Nanobody substitutions against a DsrE/DsrF-like protein

This site on a DsrE/DsrF-like family protein from Peptoniphilus poses a mixed chemical problem. Its helices and loops set greasy side chains beside charged and polar groups, so a binder must cover the former without leaving the latter buried and unpaired. Each substitution's effect is inferred from computed structures, so neither structures nor outcomes are measured.

Target sequence: MKVIFHILELNKWQTNIQNIRDLLSNDAEAEIEVIVGSDAACLFGKYSGIDFDDLLNNPKVRITISKFGLENNNLDSTFLPAGVHVDDYIITRVAKLQHEGYAYIRL

Starting nanobody: QLQLVESGGGLVQAGGSLRLSCTASGSTSLLGWFRQGPGKEREFVAVILMKTGSIYYVDSVKGRFTISRDNAKNTLYLQMNSLKSEDTAVYYCAAIDAADPRGRFYWGKGTRVTVSS

Backbone model:
């Protein structure tokens, strides 16, 4: 199973993380693309106190943050932990993944 | 170093109210509250993003908790109404320092809120 979790709202991070964990517990072969934009980018910092290390260390999970989401909040890529990707063109990435057969979820 | 000084925690009956305050020693790009309940991970409660003025609440507190600011005192308030037992937690003031290009989160010492039934 191939799934995109598109996170745009800062207050939805916990719901998304829980659903990603549930999906992986039900399908260990799932390929997960986590796409984070807008104000939600502010919670993915390496010192945020939010524990998502299980996802960062899972080779089936790729986390991509919008460069513009960071910049709109006066942050840059040094805010993020190692293993998190930054992309200028997150809409293009979403479209490519859907073309490759990824299901799209926005909670 | 950005410092956060918070107060306002205590014991309250279900349905009651408390007001938390947090004073920051410098400019912030994000300021708000997280909480950690017994046996749970720390979770976001409510924040304001200083550049946009956008305010976010976790769904479980929306309509019951309200952020307000006193910019002259560099202080953020969290008015907590209609408190429930599940609101029992240590509440931490949290901020991102506007002057730190790495966006480090800074944390207060925490204030305990206990809601009894």
């Amino acid at each position: 199973m191939k799934v995109i979790f598109h996170i745009l709202e800062l207050n939805k991070w916990q719901t998304n993380i829980q659903n990603i964990r549930d999906l992986l517990s039900n399908d260990a072969e799932a390929e997960i693309e986590v796409i984070v934009g807008s104000d939600a980018a502010c919670l993915f910092g390496k010192y945020s106190g939010i524990d998502f290390d299980d996802l960062l260390n899972n080779p089936k999970v790729r986390i991509t943050i919008s460069k513009f989401g960071l910049e709109n909040n006066n942050l840059d890529s040094t805010f993020l932990p190692a293993g998190v990707h930054v992309d200028d063109y997150i809409i293009t990435r979403v479209a490519k993944l859907q073309h490759e057969g990824y299901a799209y979820i926005r909670l | 170093q950005l410092q956060l000084v918070e107060s306002g925690g205590g014991l309250v009956q279900a349905g009651g109210s408390l007001r938390l305050s947090c004073t920051a020693s410098g400019s912030t790009s994000l300021l708000g509250w997280f909480r950690q309940g017994p046996g749970k991970e720390r979770e976001f409660v409510a924040v304001i993003l200083m550049k946009t003025g956008s305010i976010y609440y976790v769904d479980s507190v929306k309509g019951r908790f309200t952020i307000s600011r006193d910019n002259a005192k560099n202080t953020l308030y969290l008015q907590m109404n209609s408190l429930k037992s599940e609101d029992t937690a240590v509440y931490y003031c949290a901020a991102i320092d506007a002057a730190d290009p790495r966006g480090r989160f800074y944390w207060g010492k925490g204030t305990r809120v206990t809601v009894s039934s």

Numbering is sequential along each chain and follows no antibody scheme. All substitutions are in the binder, and each mutant is compared with the template, the best design so far.

1. What is the binding consequence of p.Lys51Asn + p.Phe105Asn? Reduced binding is predicted. In the template, Lys51 hydrogen-bonds to the backbone of target Asn72, while Phe105 rests against target Tyr47, Ser48 and Phe79. The mutant cannot be placed reliably, and either substitution could be responsible.

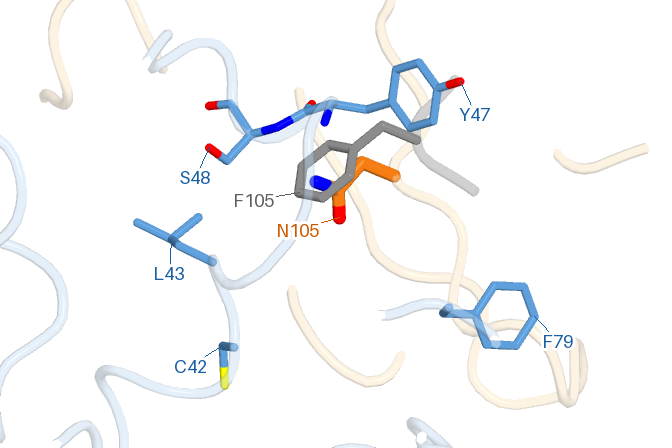
Position 105 in p.Phe105Asn, with the old side chain gray, the new one orange and target residues, including Tyr47, Ser48 and Phe79, blue. Here and below, any dashes link polar atoms that lie close in one sampled model; the text counts only contacts that most of the models share.

2. What would you predict for target engagement with p.Phe105Asp? Much weaker engagement is expected. No dependable binding geometry emerges, but a small carboxylate, costly to strip of water, is probably a poor replacement for a ring lying against target Tyr47 and Phe79.

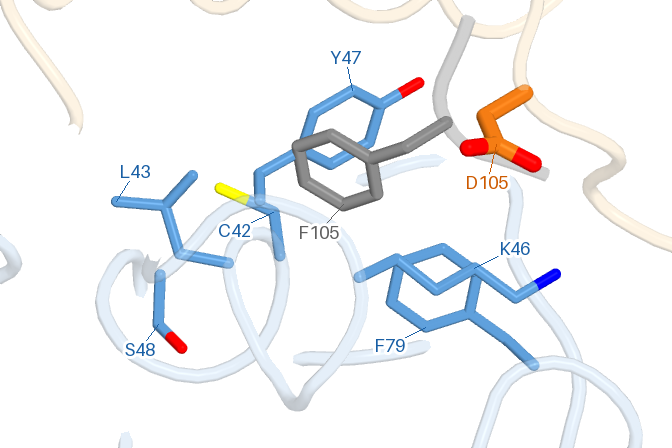
The p.Phe105Asp substitution beside target Tyr47, Ser48 and Phe79.

3. True or false: p.Ile96Trp would boost affinity for the target? False; predicted affinity goes down. Binder Ile96 contacts target Phe79 in the template. The bulky indole may not fit there, although the mutant's placement is too uncertain to tell.

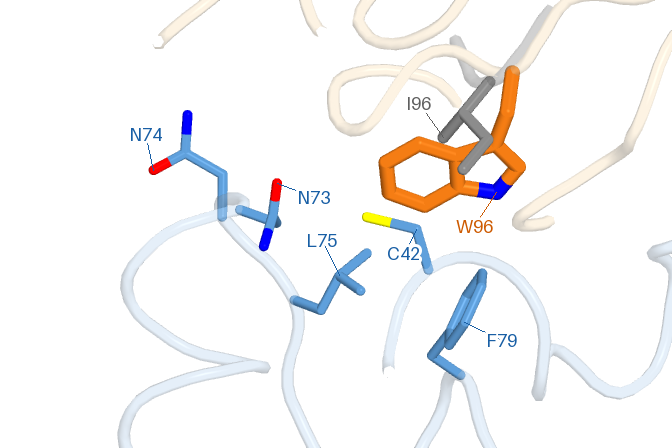
The p.Ile96Trp substitution with target Cys42, Leu75 and Phe79.

4. What happens to binding with p.Tyr56His + p.Ile96Asn? It is predicted to fall. Binder Tyr56 lies against target Leu10, Asn11 and Asp39 and hydrogen-bonds to that aspartate. Histidine has less reach, and Asn96 would offer target Phe79 a more polar partner. Either could matter in this poorly defined complex.

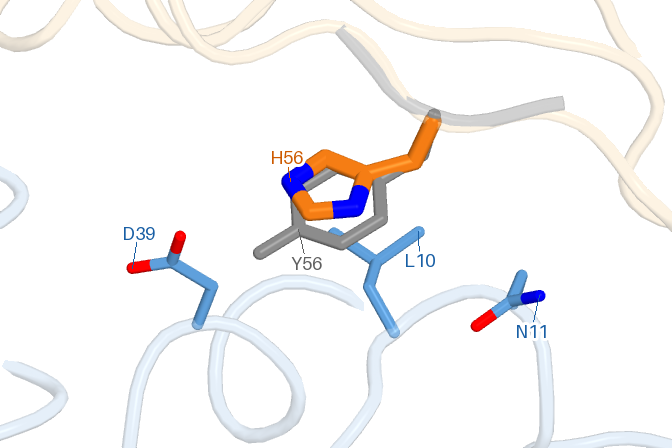
The p.Tyr56His substitution with target Leu10, Asn11 and Asp39.

5. How would you summarise the effect of p.Leu49Gly + p.Pro101Glu? Reduced binding is expected. Binder Leu49 nestles against target Leu10, Asp39 and Cys42, whereas Pro101 only grazes target Asp76 and Thr78. Losing the leucine's hydrophobic surface is a plausible cause, but it is not tested alone and the new contacts are uncertain.

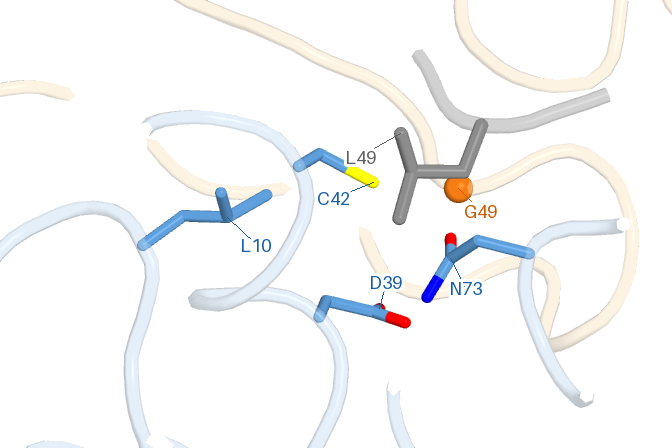
The p.Leu49Gly substitution near target Leu10, Asp39 and Cys42.

6. What does p.Tyr56Arg mean for target engagement? Weaker engagement is predicted. Arginine could in principle pair with target Asp39, yet no convincing arrangement appears. Charge seemingly cannot replace the tyrosine's combination of ring packing and hydrogen bonding.

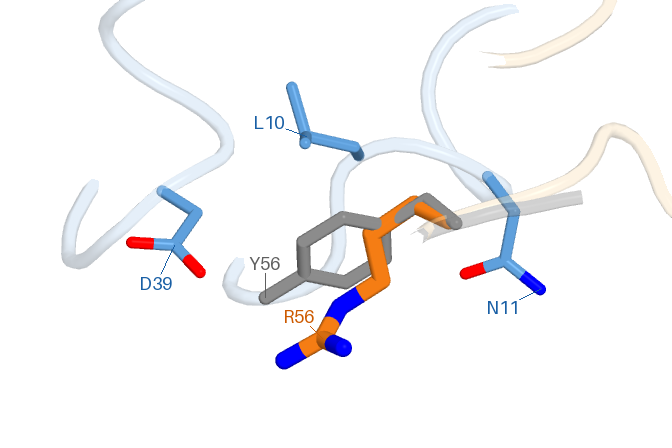
Target Leu10, Asn11 and Asp39 around p.Tyr56Arg.

7. True or false: p.Leu49Tyr would raise affinity? False; computed affinity drops. The leucine's space beside target Leu10, Asp39 and Cys42 may be too tight for a rigid ring, though the mutant's orientation is unresolved. The starting design remains the template.

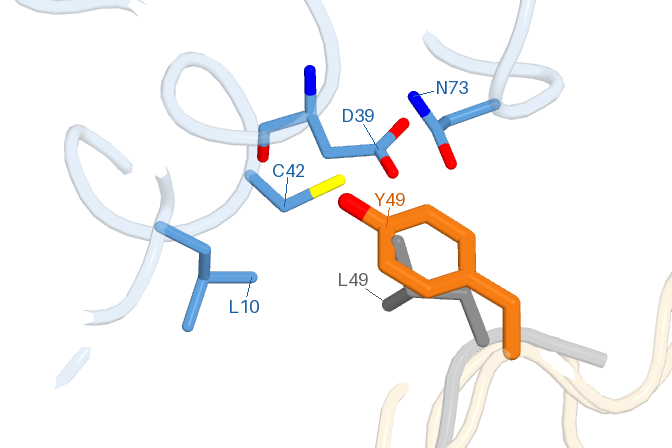
The p.Leu49Tyr mutant overlaid on the template's pose, with target Leu10, Asp39 and Cys42.

8. What happens to binding with p.Leu30Phe + p.Arg104Ile? It is predicted to rise, and this mutant becomes the template. Binder Leu30 merely brushes target Cys42, whereas the larger Phe30 covers target Leu10, Cys42 and Leu43. Ile104, like the arginine, contacts target Tyr47. Added hydrophobic packing may outweigh a lost salt bridge between binder Glu41 and target Arg21, but neither substitution is isolated.

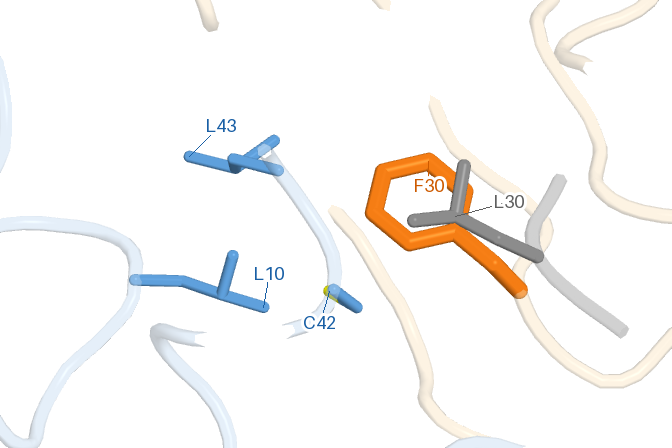
The p.Leu30Phe substitution with target Leu10, Cys42 and Leu43.

9. What is the binding consequence of p.Asp100Gly + p.Arg102Ile + p.Phe105Tyr? Predicted binding is about the same, so the template stays. Position 100 loses a marginal contact with target Asn74, and position 102 trades target Phe79 for Asn74, Leu75 and Asp76. Tyr105 still lies along target Gly45, Tyr47 and Ser48 and adds a hydrogen bond to the backbone of target Cys42. Gains may be offset by lost packing against target Leu43 and a lost backbone hydrogen bond between binder Pro101 and target Asp76.

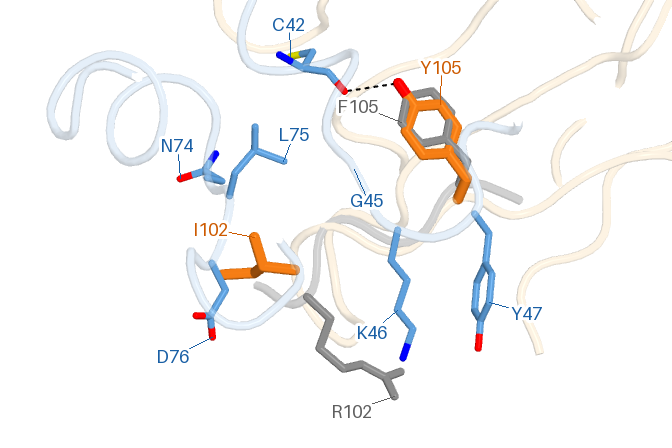
The p.Arg102Ile + p.Phe105Tyr substitutions with target Cys42, Tyr47, Leu75 and Asp76.

10. What would you predict for engagement with p.Pro101Ser? Stronger engagement is expected, and serine is carried forward. Both residues hydrogen-bond backbone to backbone with target Asp76, while binder Phe105 now also reaches target Cys42. Removing proline's constraint may let the loop settle, though the contacts at 101 do not explain the gain.

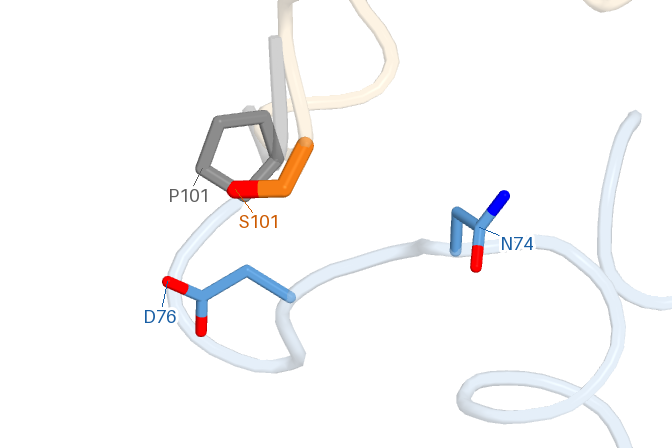
The p.Pro101Ser substitution beside target Asn74 and Asp76.

11. True or false: p.Tyr56Leu + p.Arg102Gly would boost affinity? False; predicted affinity falls sharply. Leu56 lacks the hydroxyl to bond with target Asp39, and Gly102 has no side chain to lay against target Phe79. With no trustworthy model of the complex, their contributions remain unclear.

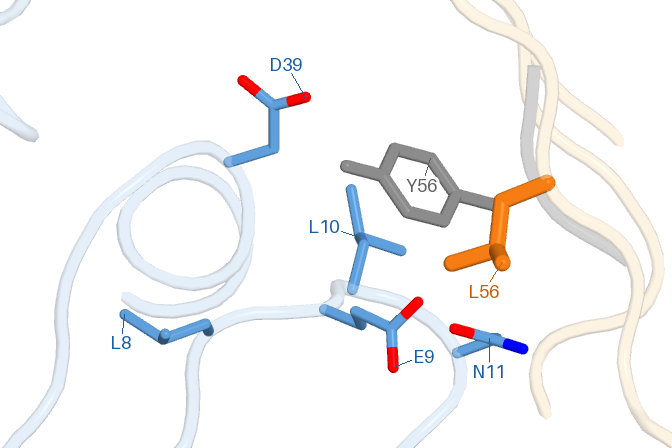
The p.Tyr56Leu substitution overlaid on the template's pose, with target Glu9, Leu10, Asn11 and Asp39.

12. What happens to binding with p.Arg102Val? It is expected to go down. Valine keeps the contact with target Phe79, so the local contacts offer no explanation. Elsewhere, binder Phe30 leaves target Leu10 and binder Phe105 leaves target Cys42, suggesting an indirect effect.

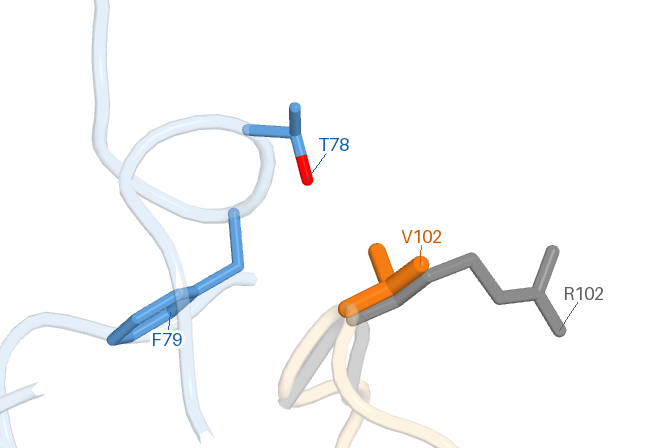
The p.Arg102Val substitution near target Thr78 and Phe79.

13. How would you summarise the effect of p.Arg102Trp + p.Ile104Val? Reduced binding is predicted. Position 102 shifts from target Phe79 to Asn74 and Leu75, while Val104 keeps target Tyr47 and adds Phe79. Binder Lys51 regains its bond to target Asn72, but Ser101 loses its bond to target Asp76 and Phe105 leaves target Cys42. The loop may be displaced.

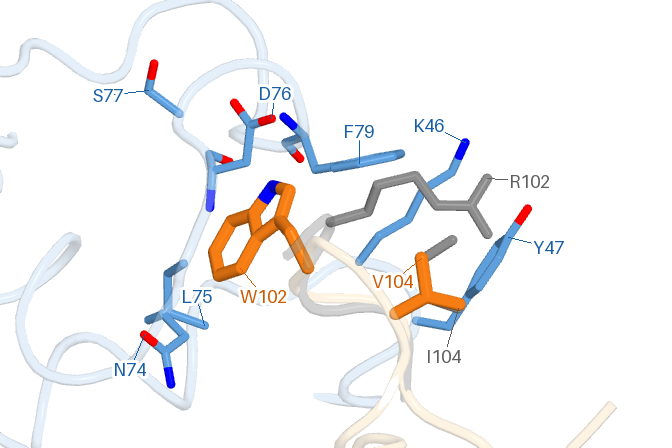
The p.Arg102Trp + p.Ile104Val substitutions with target Tyr47, Asn74, Leu75 and Phe79.

14. What does p.Ile96Lys mean for engagement? Stronger engagement is predicted, and lysine joins the template. Ile96 by now only skims target Cys42, whereas Lys96 hydrogen-bonds to its backbone, probably because a slender chain can deliver an amine to the carbonyl. Binder Glu41 recovers its salt bridge with target Arg21, and Ser101 and Trp107 gain contacts with target Asn74 and Gly49 respectively, although Phe105 loses target Cys42.

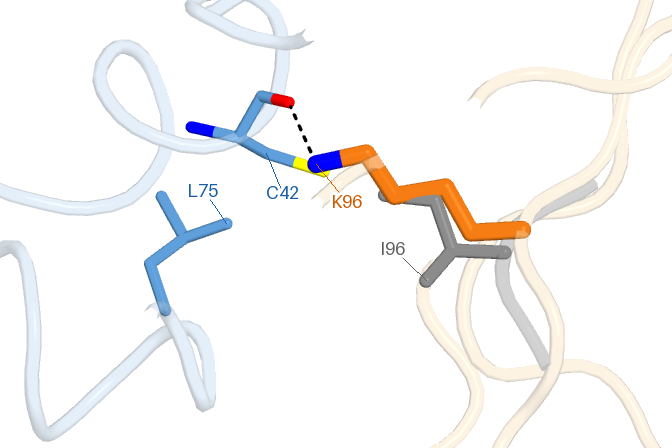
The p.Ile96Lys substitution with target Cys42 and Leu75.

15. True or false: p.Ser101Arg + p.Arg102Ala + p.Ile104Glu would raise affinity? True; predicted affinity goes up, and all three are kept. Arg101 retains the backbone bond with target Asp76, lies against that acidic residue and hydrogen-bonds to target Asn74. Ala102 still touches target Phe79, and Glu104 contacts target Lys46 as well as Tyr47. Complementary charges may help, but no single substitution can be credited.

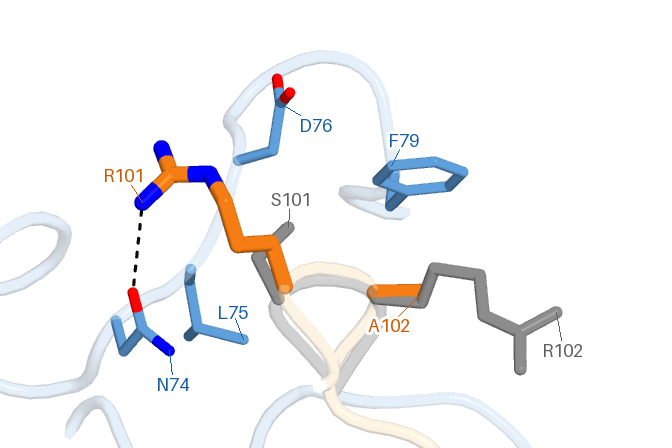
The p.Ser101Arg + p.Arg102Ala substitutions with target Asn74, Asp76 and Phe79.

16. What happens to binding with p.Phe30Ile + p.Lys51Leu + p.Tyr56Asp? It is predicted to fall steeply. Ile30 keeps target Cys42 but loses Leu43, and Leu51 exchanges faint contacts with target Glu71 and Asn72 for packing against Asn73 and Asn74. Asp56 loses the bond to target Asp39, which binder Ser54 picks up, and brings negative charge close to target Glu9. Repulsion and reduced packing may both contribute.

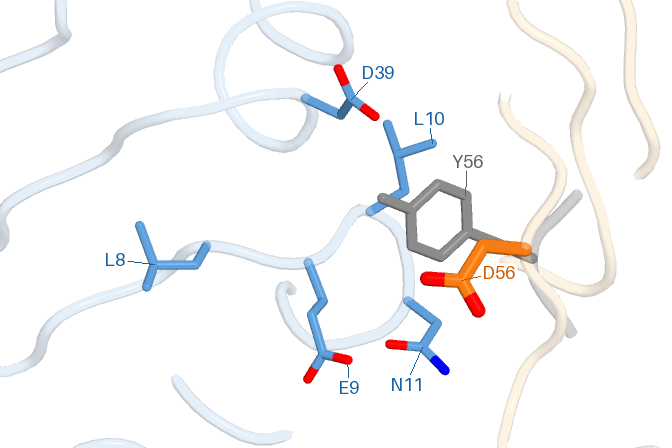
The p.Tyr56Asp substitution with target Glu9, Leu10, Asn11 and Asp39.

The best design is mutant 15, which differs from the start by p.Leu30Phe + p.Ile96Lys + p.Pro101Arg + p.Arg102Ala + p.Arg104Glu. Its predicted binding is far better than the start's, with moderate confidence in the modelled interface.

Final sequence: QLQLVESGGGLVQAGGSLRLSCTASGSTSFLGWFRQGPGKEREFVAVILMKTGSIYYVDSVKGRFTISRDNAKNTLYLQMNSLKSEDTAVYYCAAKDAADRAGEFYWGKGTRVTVSS

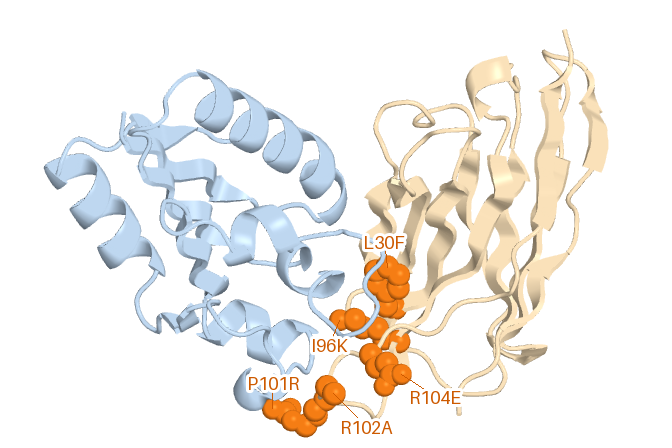
The final complex, with the target pale blue, the binder pale orange and side chains that differ from the start as orange spheres.

For this target, the predictions favor two aromatic anchors: Tyr56, which covers target Leu10 and Asn11 while bonding to Asp39, and Phe105 along the target loop around Tyr47, where tyrosine may also serve. They favor leucine at binder position 49 and a lysine at 96 that reaches the backbone of target Cys42 and Phe44. Evidence from combined substitutions supports Phe30 against target Cys42 and Leu43, Arg101 beside target Asn74 and Asp76, Ala102 on target Phe79, and Glu104 near target Lys46. In the binder, the predictions argue against replacing Tyr56, and against aspartate at 105, tyrosine at 49, tryptophan at 96 and valine at 102.